Side-chain changes in an antibody Fv designed against Csm2

The target was the CRISPR system Cms protein Csm2 from Enterococcus italicus.

Target sequence: MELAKTKTGEMIDLNFARKVVEENKRVKDNRGRQEIVLFNGLTTSKLRNLLELINHVYTKVYNSDDTTLSEDVRDELEYLKVKFAYESGREPAVRTFIEKTYVDKLVDVVLKKNTKKIFLDYCKYFEALVAYAKFYRMGD

Starting Fv, with VH and VL each numbered sequentially: VH: QITLKESGPTLVKPTQTLTLTCTVSGFSLSTAVINWIRQPPGKALEWLGVIWGNGKKNYNAAFMSRLTITKDNSKNQVVLTMNNMDPVDTATYYCARIDLQNFIIALAYWGQGTLVTVSS VL: DIQMTQSPSSLSASVGDRVTITCKASQDVLLLLAWYQQKPGKAPKLLIYDISSRATGVPDRFSGSGYGTDFTFTISSLQPEDIATYFCQQLWDYPFTFGQGTKLEIK

Predicted structure:
């Protein structure tokens, strides 16, 4: 999986997903208990809700024989960018998540390359972020 | 070199308490994620529970009433205690480690296992 | 509990054959799915984690794929040393359940 590079030339892949979750993890003392805080307070439930925005599109593309994205899928991706911008404006934790993980900017990469493969890789990257974040919290 | 080894009795009578010790080397228990798994002869693997580096535990609800997992970081030991053993609990018992340090969310390292027979 | 259902329960194949084993989860486990090999009398060995990532030292003939609830484990060219029982496991939610296993034999 090779989605894009960061401004410093780092590849955005599954290793980057692991790294960015680890780098945005802090331990907070809450009444004598140590709690793991991710992305300045982003919950696993909120992460999963963001992922759900693309799940039905994922299933449609995965089962398609086409190597490019349909107009319907491309319209869904344009709306996803709007949704990310809205959520970023409302919640500082969501803004931190989107800025650190590039999930909004990667939508533009998917739209530009317009392939089934890059869309499925984008979804896997997003799923990895959610999965790693959830697993870290289970040790909380 | 990372190793895990299960030790304890191989024969237990019904109603008795089983105590198994997983002795580890090559890593620190203070940051390790140690799981217990069992396998009845010829049957599927059954996940029993986990103890995290900070001491947090989670048990399979099917065994939670009679299962305890503890550890001693300084002795490199993780201990499984299972009360009220029954012949259906006859199985090979394994301890296994999730390699979270290398970000492998799976049971990357297993002990050799120890067969526990529960019979009169 | 998340149920993991493997298919088939047993399988007989010849050296060189392509072997496919499936695992179905009762709910989405995202990326947190692993495959293990267990040879007779031995502990399980991790082969695949994160659906498709090979563990260190695992030969290229072993692969994994899937999404959502449907997962596939493939041996591209069966070797004599691949006689084993194969298990899938989800690590999304407690308890970290295994499939019932697939016993693979050589004809």
């Amino acid at each position: 999986m090779e989605l894009a590079k960061t401004k410093t030339g780092e590849m955005i892949d599954l290793n980057f997903a692991r790294k960015v979750v680890e780098e945005n993890k802090r331990v907070k003392d809450n009444r004598g208990r140590q709690e793991i805080v991710l992305f300045n307070g982003l919950t696993t439930s909120k992460l999963r809700n963001l992922l759900e925005l693309i799940n039905h599109v994922y299933t449609k593309v995965y089962n398609s024989d086409d190597t490019t994205l349909s107009e319907d899928v491309r319209d869904e991706l344009e709306y996803l960018k709007v949704k990310f911008a809205y959520e970023s404006g409302r919640e500082p934790a969501v803004r931190t998540f989107i800025e650190k993980t590039y999930v909004d900017k990667l939508v533009d990469v998917v739209l530009k390359k317009n392939t089934k493969k890059i869309f499925l890789d984008y979804c896997k990257y997003f799923e990895a972020l959610v999965a790693y974040a959830k697993f870290y919290r289970m040790g909380d | 070199q990372i190793t895990l080894k299960e030790s304890g009795p191989t024969l237990v009578k019904p109603t008795q308490t089983l105590t198994l010790t997983c002795t580890v080397s090559g890593f620190s228990l203070s940051t390790a994620v140690i799981n217990w798994i069992r396998q009845p002869p010829g049957k599927a693997l059954e996940w029993l529970g986990v103890i995290w580096g900070n001491g947090k535990k989670n048990y399979n609800a099917a065994f939670m009433s009679r299962l305890t997992i503890t550890k001693d970081n300084s002795k490199n030991q993780v201990v499984l205690t299972m009360n009220n053993m029954d012949p259906v609990d006859t199985a090979t018992y394994y301890c296994a480690r999730i390699d979270l340090q290398n970000f492998i969310i799976a049971l990357a390292y297993w002990g050799q296992g120890t067969l526990v027979t529960v019979s009169s | 509990d998340i149920q993991m259902t493997q298919s088939p329960s047993s399988l007989s194949a010849s050296v060189g054959d392509r072997v496919t084993i499936t695992c179905k989860a009762s709910q989405d486990v995202l990326l947190l799915l692993a495959w293990y090999q267990q040879k007779p009398g031995k502990a399980p060995k991790l082969l695949i984690y994160d659906i498709s990532s090979r563990a260190t030292g695992v030969p290229d003939r072993f692969s994994g794929s899937g999404y959502g609830t449907d997962f596939t484990f493939t041996i591209s060219s069966l070797q004599p040393e691949d006689i084993a029982t194969y298990f899938c496991q989800q690590l999304w939610d407690y308890p970290f359940t295994f499939g019932q296993g697939t016993k693979l034999e050589i004809k």

All structures and binding effects described here were predicted by computation, and none was measured experimentally.

1. The starting Fv, serving as the template, received VL Leu30Phe and VL Trp92Phe. Leu30 had touched target Leu51, Glu127 and Val130, while Trp92 had lain against target Arg48 and Lys134. The mutant came out behind in the prediction and was dropped. Phe30 exchanged target Val130 for Ala131, and Phe92 kept a backbone hydrogen bond to target Lys134 but lost Arg48. Neither change could be blamed individually from this result.

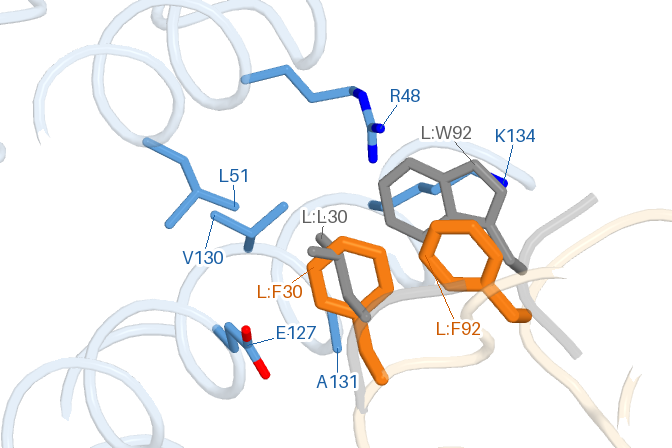
VL Leu30Phe and Trp92Phe, with old side chains in gray, new ones in orange, and target residues including Arg48, Glu127 and Lys134 in blue. Each close-up shows one of several predicted models, with close polar atoms joined by dashes; the text follows the consensus of the predictions, so the two can differ.

2. VH Phe103Glu replaced a CDR-H3 ring that had rested on target Arg18. The change was predicted to diminish binding and was not kept. Glu103 formed a salt bridge and a backbone hydrogen bond with that arginine, but these may not have repaid the cost of stripping water from a carboxylate.

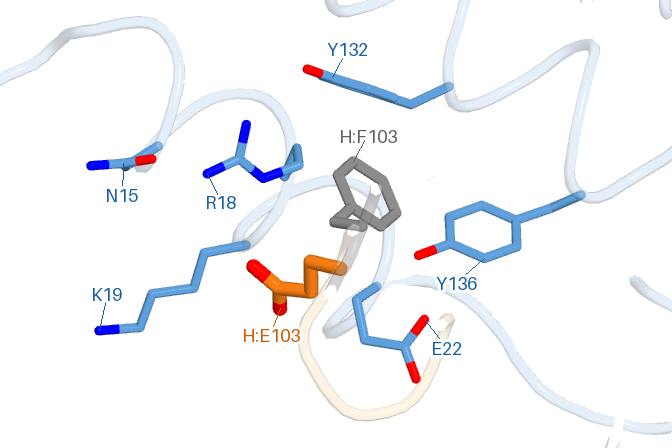
VH Phe103Glu with target Arg18, Lys19 and Glu22.

3. In CDR-L1, VL Leu31Pro altered a residue touching target Ala128 and Tyr132. Predicted binding was about the same, so the template stayed. Proline kept both partners, suggesting that its compact ring could stand in for leucine. Next door, VL Leu30 left target Leu51 and Val130 for Lys124.

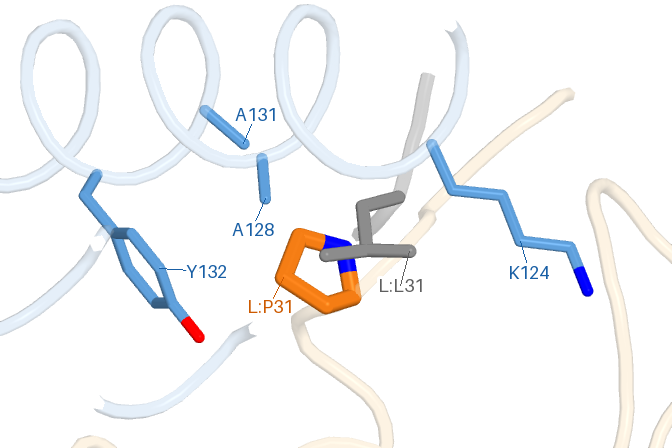
VL Leu31Pro with target Lys124, Ala128 and Tyr132.

4. VH Phe103Met put a flexible, uncharged side chain in place of the ring against target Arg18. The mutant came out level in the prediction and was not adopted. Methionine touched target Arg18, Tyr132 and Tyr136, but VL Asp50 lost its salt bridge to target Arg18, and VL Tyr94 its hydrogen bond to target Met138. Gains and losses may have cancelled.

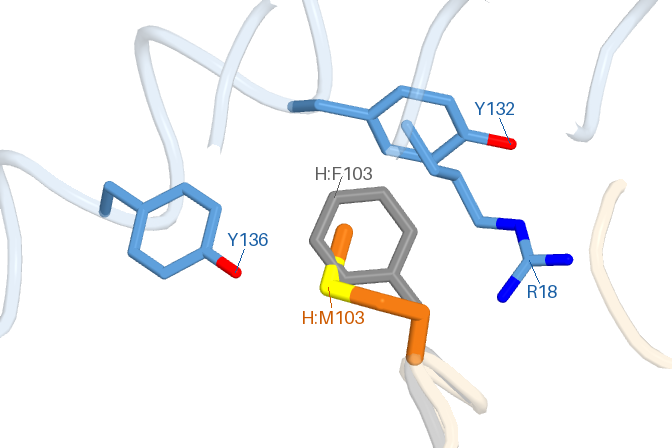
VH Phe103Met with target Arg18, Tyr132 and Tyr136.

5. VH Asn54Ser shortened a CDR-H2 residue that had hydrogen-bonded to the backbone of target Gly139. The prediction showed little difference, and the template stood. Serine made the same bond, so either small polar side chain apparently served.

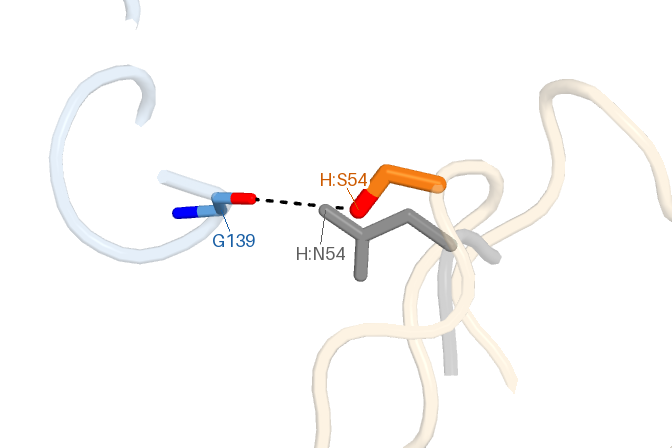
VH Asn54Ser with target Gly139.

6. VH Lys57Tyr was combined with VL Tyr94Ile. The CDR-H2 lysine had no lasting contact with Csm2, whereas the CDR-L3 tyrosine had lain against target Met138 and hydrogen-bonded to its backbone. The pair was predicted to diminish binding and was discarded. Tyr57 found no steady partner, and Ile94 retained the packing without the bond. Position 94 was the likelier cause, although this mutant did not isolate it.

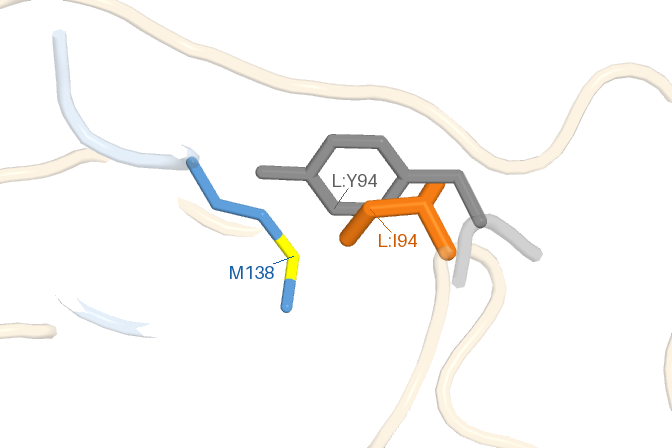
VL Tyr94Ile with target Met138.

7. VL Tyr94Val removed the same ring and hydroxyl from target Met138, this time as a single change. It came out slightly behind the template in the prediction. Valine only grazed the methionine, probably because it was too short, and its side chain could offer no hydrogen bond.

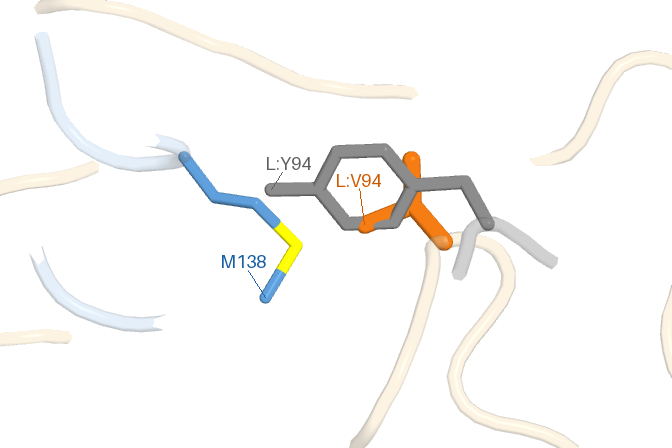
VL Tyr94Val with target Met138.

8. VL Tyr94Leu substituted another aliphatic residue for the tyrosine at target Met138. This was predicted to diminish binding greatly, and tyrosine was retained. The complex could not be modelled reliably, leaving no contacts to explain why leucine fared so much worse than valine.

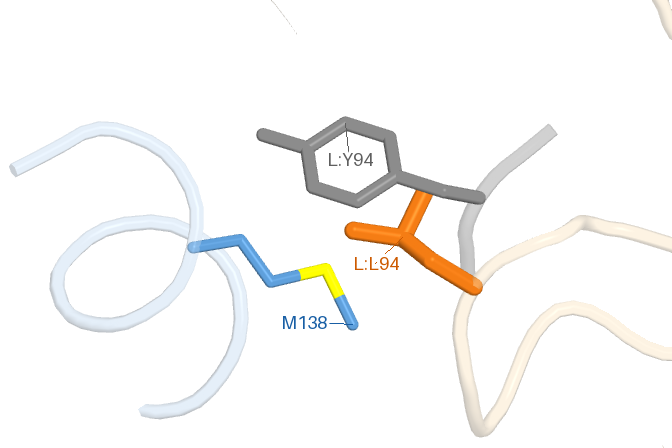
VL Tyr94Leu with target Met138.

9. VL Leu30Phe and VL Tyr94Val together replaced the leucine beside target Leu51, Glu127 and Val130 and the tyrosine on target Met138. In the prediction, the mutant fell behind the template. Phe30 met target Arg48, Leu51 and Glu127, while Val94 again scarcely reached the methionine. The larger residue at position 30 evidently did not compensate for the missing tyrosine.

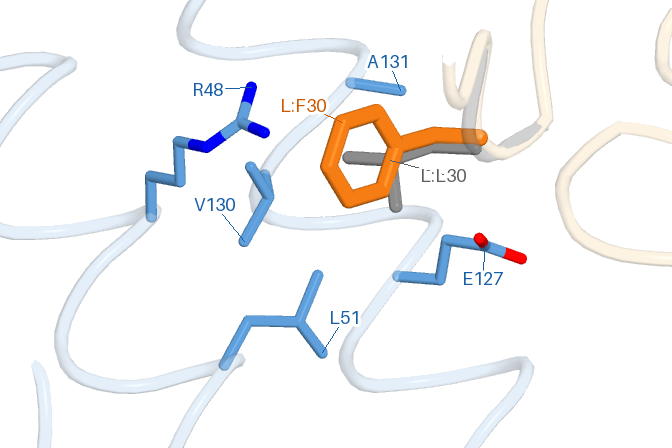
VL Leu30Phe with target Arg48, Leu51 and Glu127.

10. VH Phe103Met was paired with VL Leu31Pro, at sites that had touched target Arg18 and target Ala128 and Tyr132, respectively. Predicted binding hardly moved, and the template remained. Met103 lay along target Arg18, Lys19 and Glu22, with a backbone hydrogen bond to the arginine, and Pro31 kept the leucine's partners. These individually neutral changes seemed to gain nothing from each other.

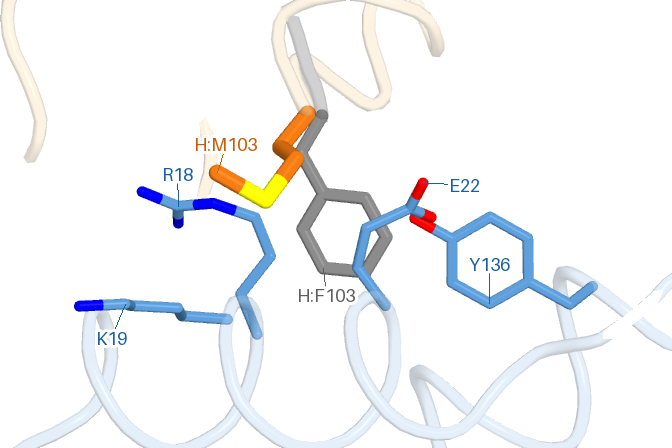
VH Phe103Met with target Arg18, Lys19 and Glu22, the old binder superimposed on the new pose.

11. VH Leu100Met changed a CDR-H3 residue set against target Phe135 and Tyr136. The mutant drew level with the template in the prediction and was not kept. Methionine touched both rings, suggesting tolerance for a nonpolar side chain of similar size.

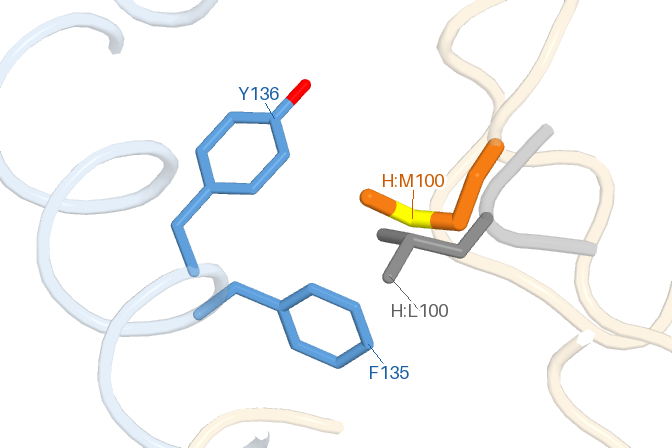
VH Leu100Met with target Phe135 and Tyr136.

12. VL Trp92Phe was made alone, replacing the CDR-L3 indole that had contacted target Arg48 and Lys134. It was predicted to diminish binding, so the template stayed. Phe92 preserved the packing and backbone hydrogen bond at the lysine but missed the arginine. The smaller ring may have filled this pose less well, though mutants 3, 5 and 11 had lost the same arginine contact without penalty.

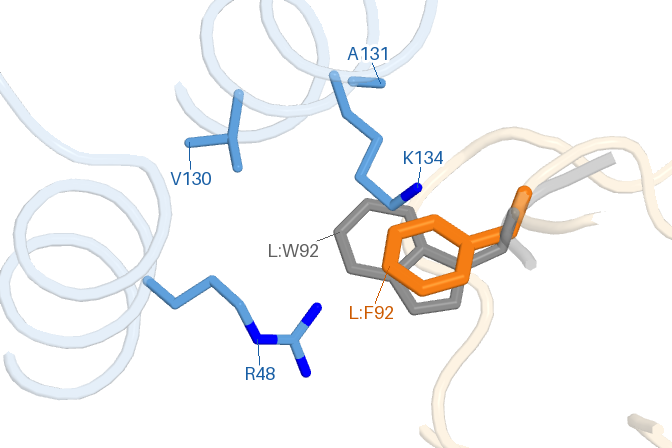
VL Trp92Phe with target Arg48, Val130, Ala131 and Lys134.

13. VL Leu30Phe and VL Leu31Pro changed adjacent leucines, the first touching target Leu51, Glu127 and Val130, the second target Ala128 and Tyr132. This mutant came out ahead in the prediction and became the template. Phe30 now lay on target Lys124, Glu127 and Ala128, and Pro31 added target Leu14 and Ala131. Framework residue VL Tyr67 moved from target Tyr58 to Lys124. Proline alone had been neutral, and Phe30 had appeared only in losing pairs, so the changes probably cooperated, with proline restricting the loop and directing the ring onto the target helix.

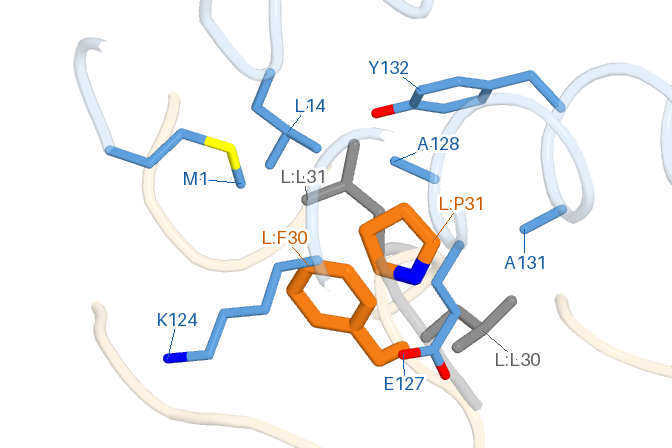
VL Leu30Phe and Leu31Pro with target Leu14, Lys124, Glu127 and Ala128, the old binder superimposed on the new pose.

14. VH Phe103Gly removed a side chain that, in this template, rested on target Arg18 and Glu22. The change was predicted to boost binding and was carried forward. Glycine kept the backbone hydrogen bond to target Arg18, while VL Phe30 gained target Leu14 and VL Asp93 formed a salt bridge with target Lys134. Shedding bulk or freeing the backbone may have let the Fv settle more comfortably, an opportunity that glutamate and methionine had not offered in the starting design.

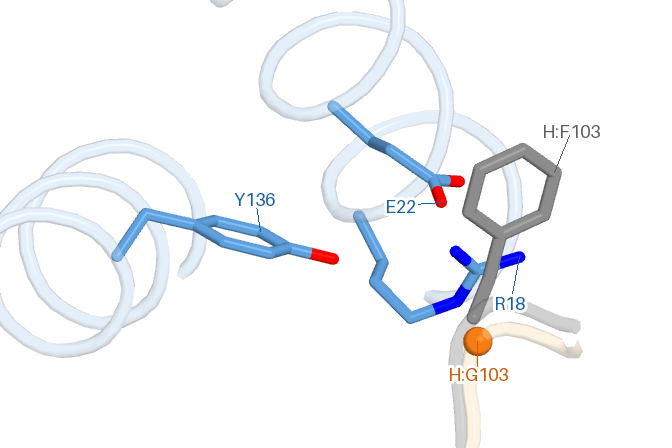
VH Phe103Gly with target Arg18, Glu22 and Tyr136.

15. VH Ile105Pro was combined with the reversion VL Phe30Leu. The CDR-H3 isoleucine had touched target Tyr132 and Phe135, and the phenylalanine target Leu14, Lys124, Glu127 and Ala128. The mutant came out far behind in the prediction and was discarded. The Fv shifted, Pro105 kept only target Phe135, and Leu30 moved to target Arg48, Leu51 and Asn55. Lost packing at either site, or proline's constraint on CDR-H3, could have been responsible.

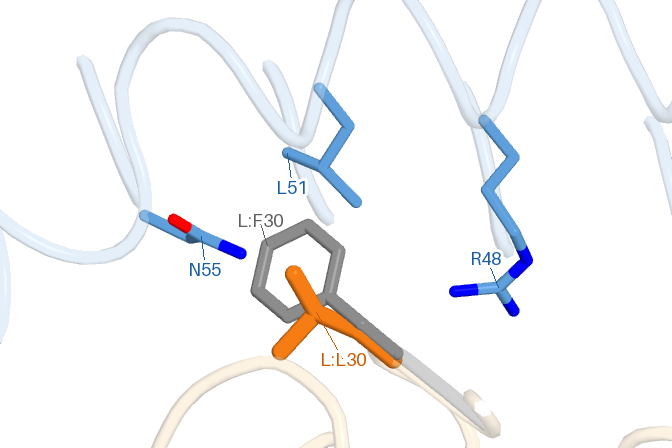
VL Phe30Leu with target Arg48, Leu51 and Asn55, the old binder superimposed on the new pose.

16. VL Trp92Phe was made in the current template, where the indole touched target Ala131 and Lys134. It was predicted to boost binding slightly and joined the template. Phenylalanine preserved both contacts and the backbone hydrogen bond to the lysine, and VH Ile105 gained target Arg18. Unlike in mutant 12, the tryptophan being replaced no longer reached target Arg48, so its extra bulk may have become unnecessary.

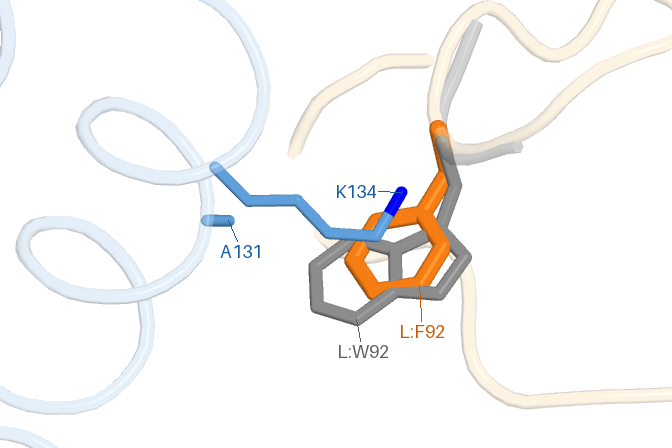
VL Trp92Phe with target Ala131 and Lys134.

17. VL Asp28Lys reversed a negative CDR-L1 charge lying near target Glu127. Predicted binding was essentially unchanged, and aspartate stayed. Lysine removed the like-charge pairing but only brushed the glutamate, forming no salt bridge. The original repulsion was perhaps weak or screened by water.

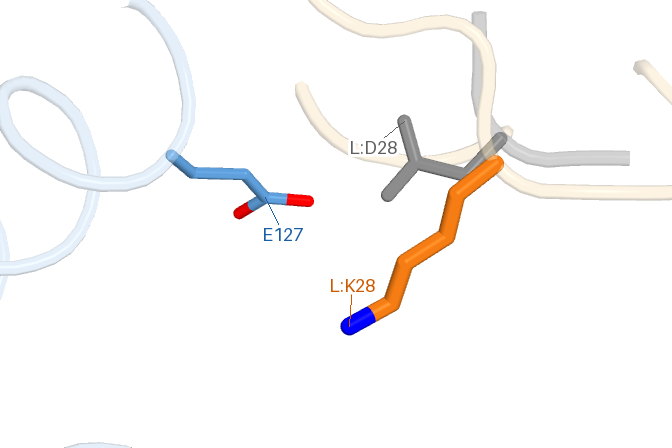
VL Asp28Lys with target Glu127.

18. VH Ile105Met replaced a branched side chain contacting target Arg18, Tyr132 and Phe135. The mutant came out neither ahead nor behind in the prediction and was set aside. Methionine kept both aromatic partners and traded target Arg18 for Tyr136, apparently an even exchange.

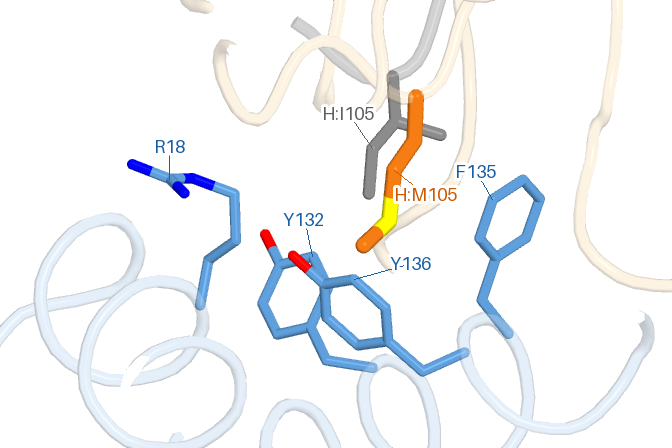
VH Ile105Met with target Arg18, Tyr132, Phe135 and Tyr136.

19. VL Phe30Tyr added a hydroxyl to the ring lying on target Leu14, Lys124, Glu127 and Ala128. No appreciable change in binding was predicted, and phenylalanine remained. Tyrosine lost target Leu14 but kept the other partners, suggesting that the ring mattered and the hydroxyl added little.

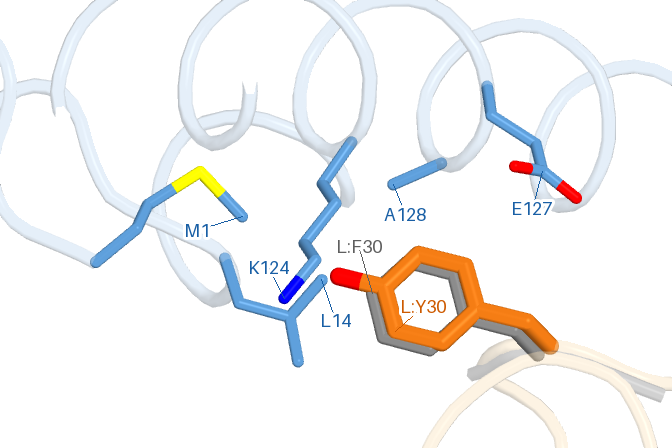
VL Phe30Tyr with target Leu14, Lys124, Glu127 and Ala128.

The best design overall was mutant 16, carrying VH Phe103Gly and VL Leu30Phe, Leu31Pro and Trp92Phe. It came out far ahead of the starting Fv in the prediction, with a confidently modelled interface.

Final Fv: VH: QITLKESGPTLVKPTQTLTLTCTVSGFSLSTAVINWIRQPPGKALEWLGVIWGNGKKNYNAAFMSRLTITKDNSKNQVVLTMNNMDPVDTATYYCARIDLQNGIIALAYWGQGTLVTVSS VL: DIQMTQSPSSLSASVGDRVTITCKASQDVFPLLAWYQQKPGKAPKLLIYDISSRATGVPDRFSGSGYGTDFTFTISSLQPEDIATYFCQQLFDYPFTFGQGTKLEIK

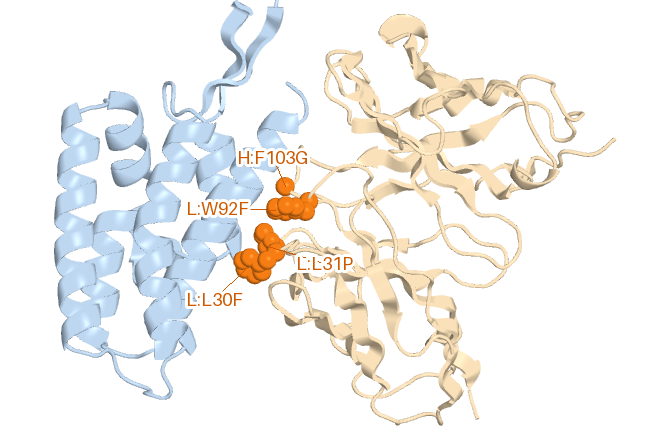
The final complex, with Csm2 in pale blue, the Fv in pale orange and the side chains that differ from the start as orange spheres.

Taken together, the predictions favored a binder that covered the helical target surface from Lys124 to Met138 with mostly nonpolar side chains. They preferred an aromatic residue at VL 30 alongside proline at VL 31, and tyrosine at VL 94 against target Met138. That tyrosine's hydrogen bond was absent from the final complex, so its ring was probably the more important feature. At VL 92, the preferred ring size depended on the rest of the design, with phenylalanine slightly ahead only after CDR-L1 and CDR-H3 had changed.

In CDR-H3, the predictions favored glycine at VH 103, bonded through its backbone to target Arg18. They accepted leucine or methionine at VH 100 and isoleucine or methionine at VH 105, both against target Phe135. VH Trp52, Asn54 and Lys56 held the target's end through Gly139 and Asp140, while VL Asp50 bonded to target Tyr132 and VL Asp93 paired with target Lys134; of these binder residues, only Asn54 was varied.

The predictions disfavored aliphatic replacements at VL 94, glutamate at VH 103 despite its salt bridge, and proline at VH 105 combined with loss of the ring at VL 30.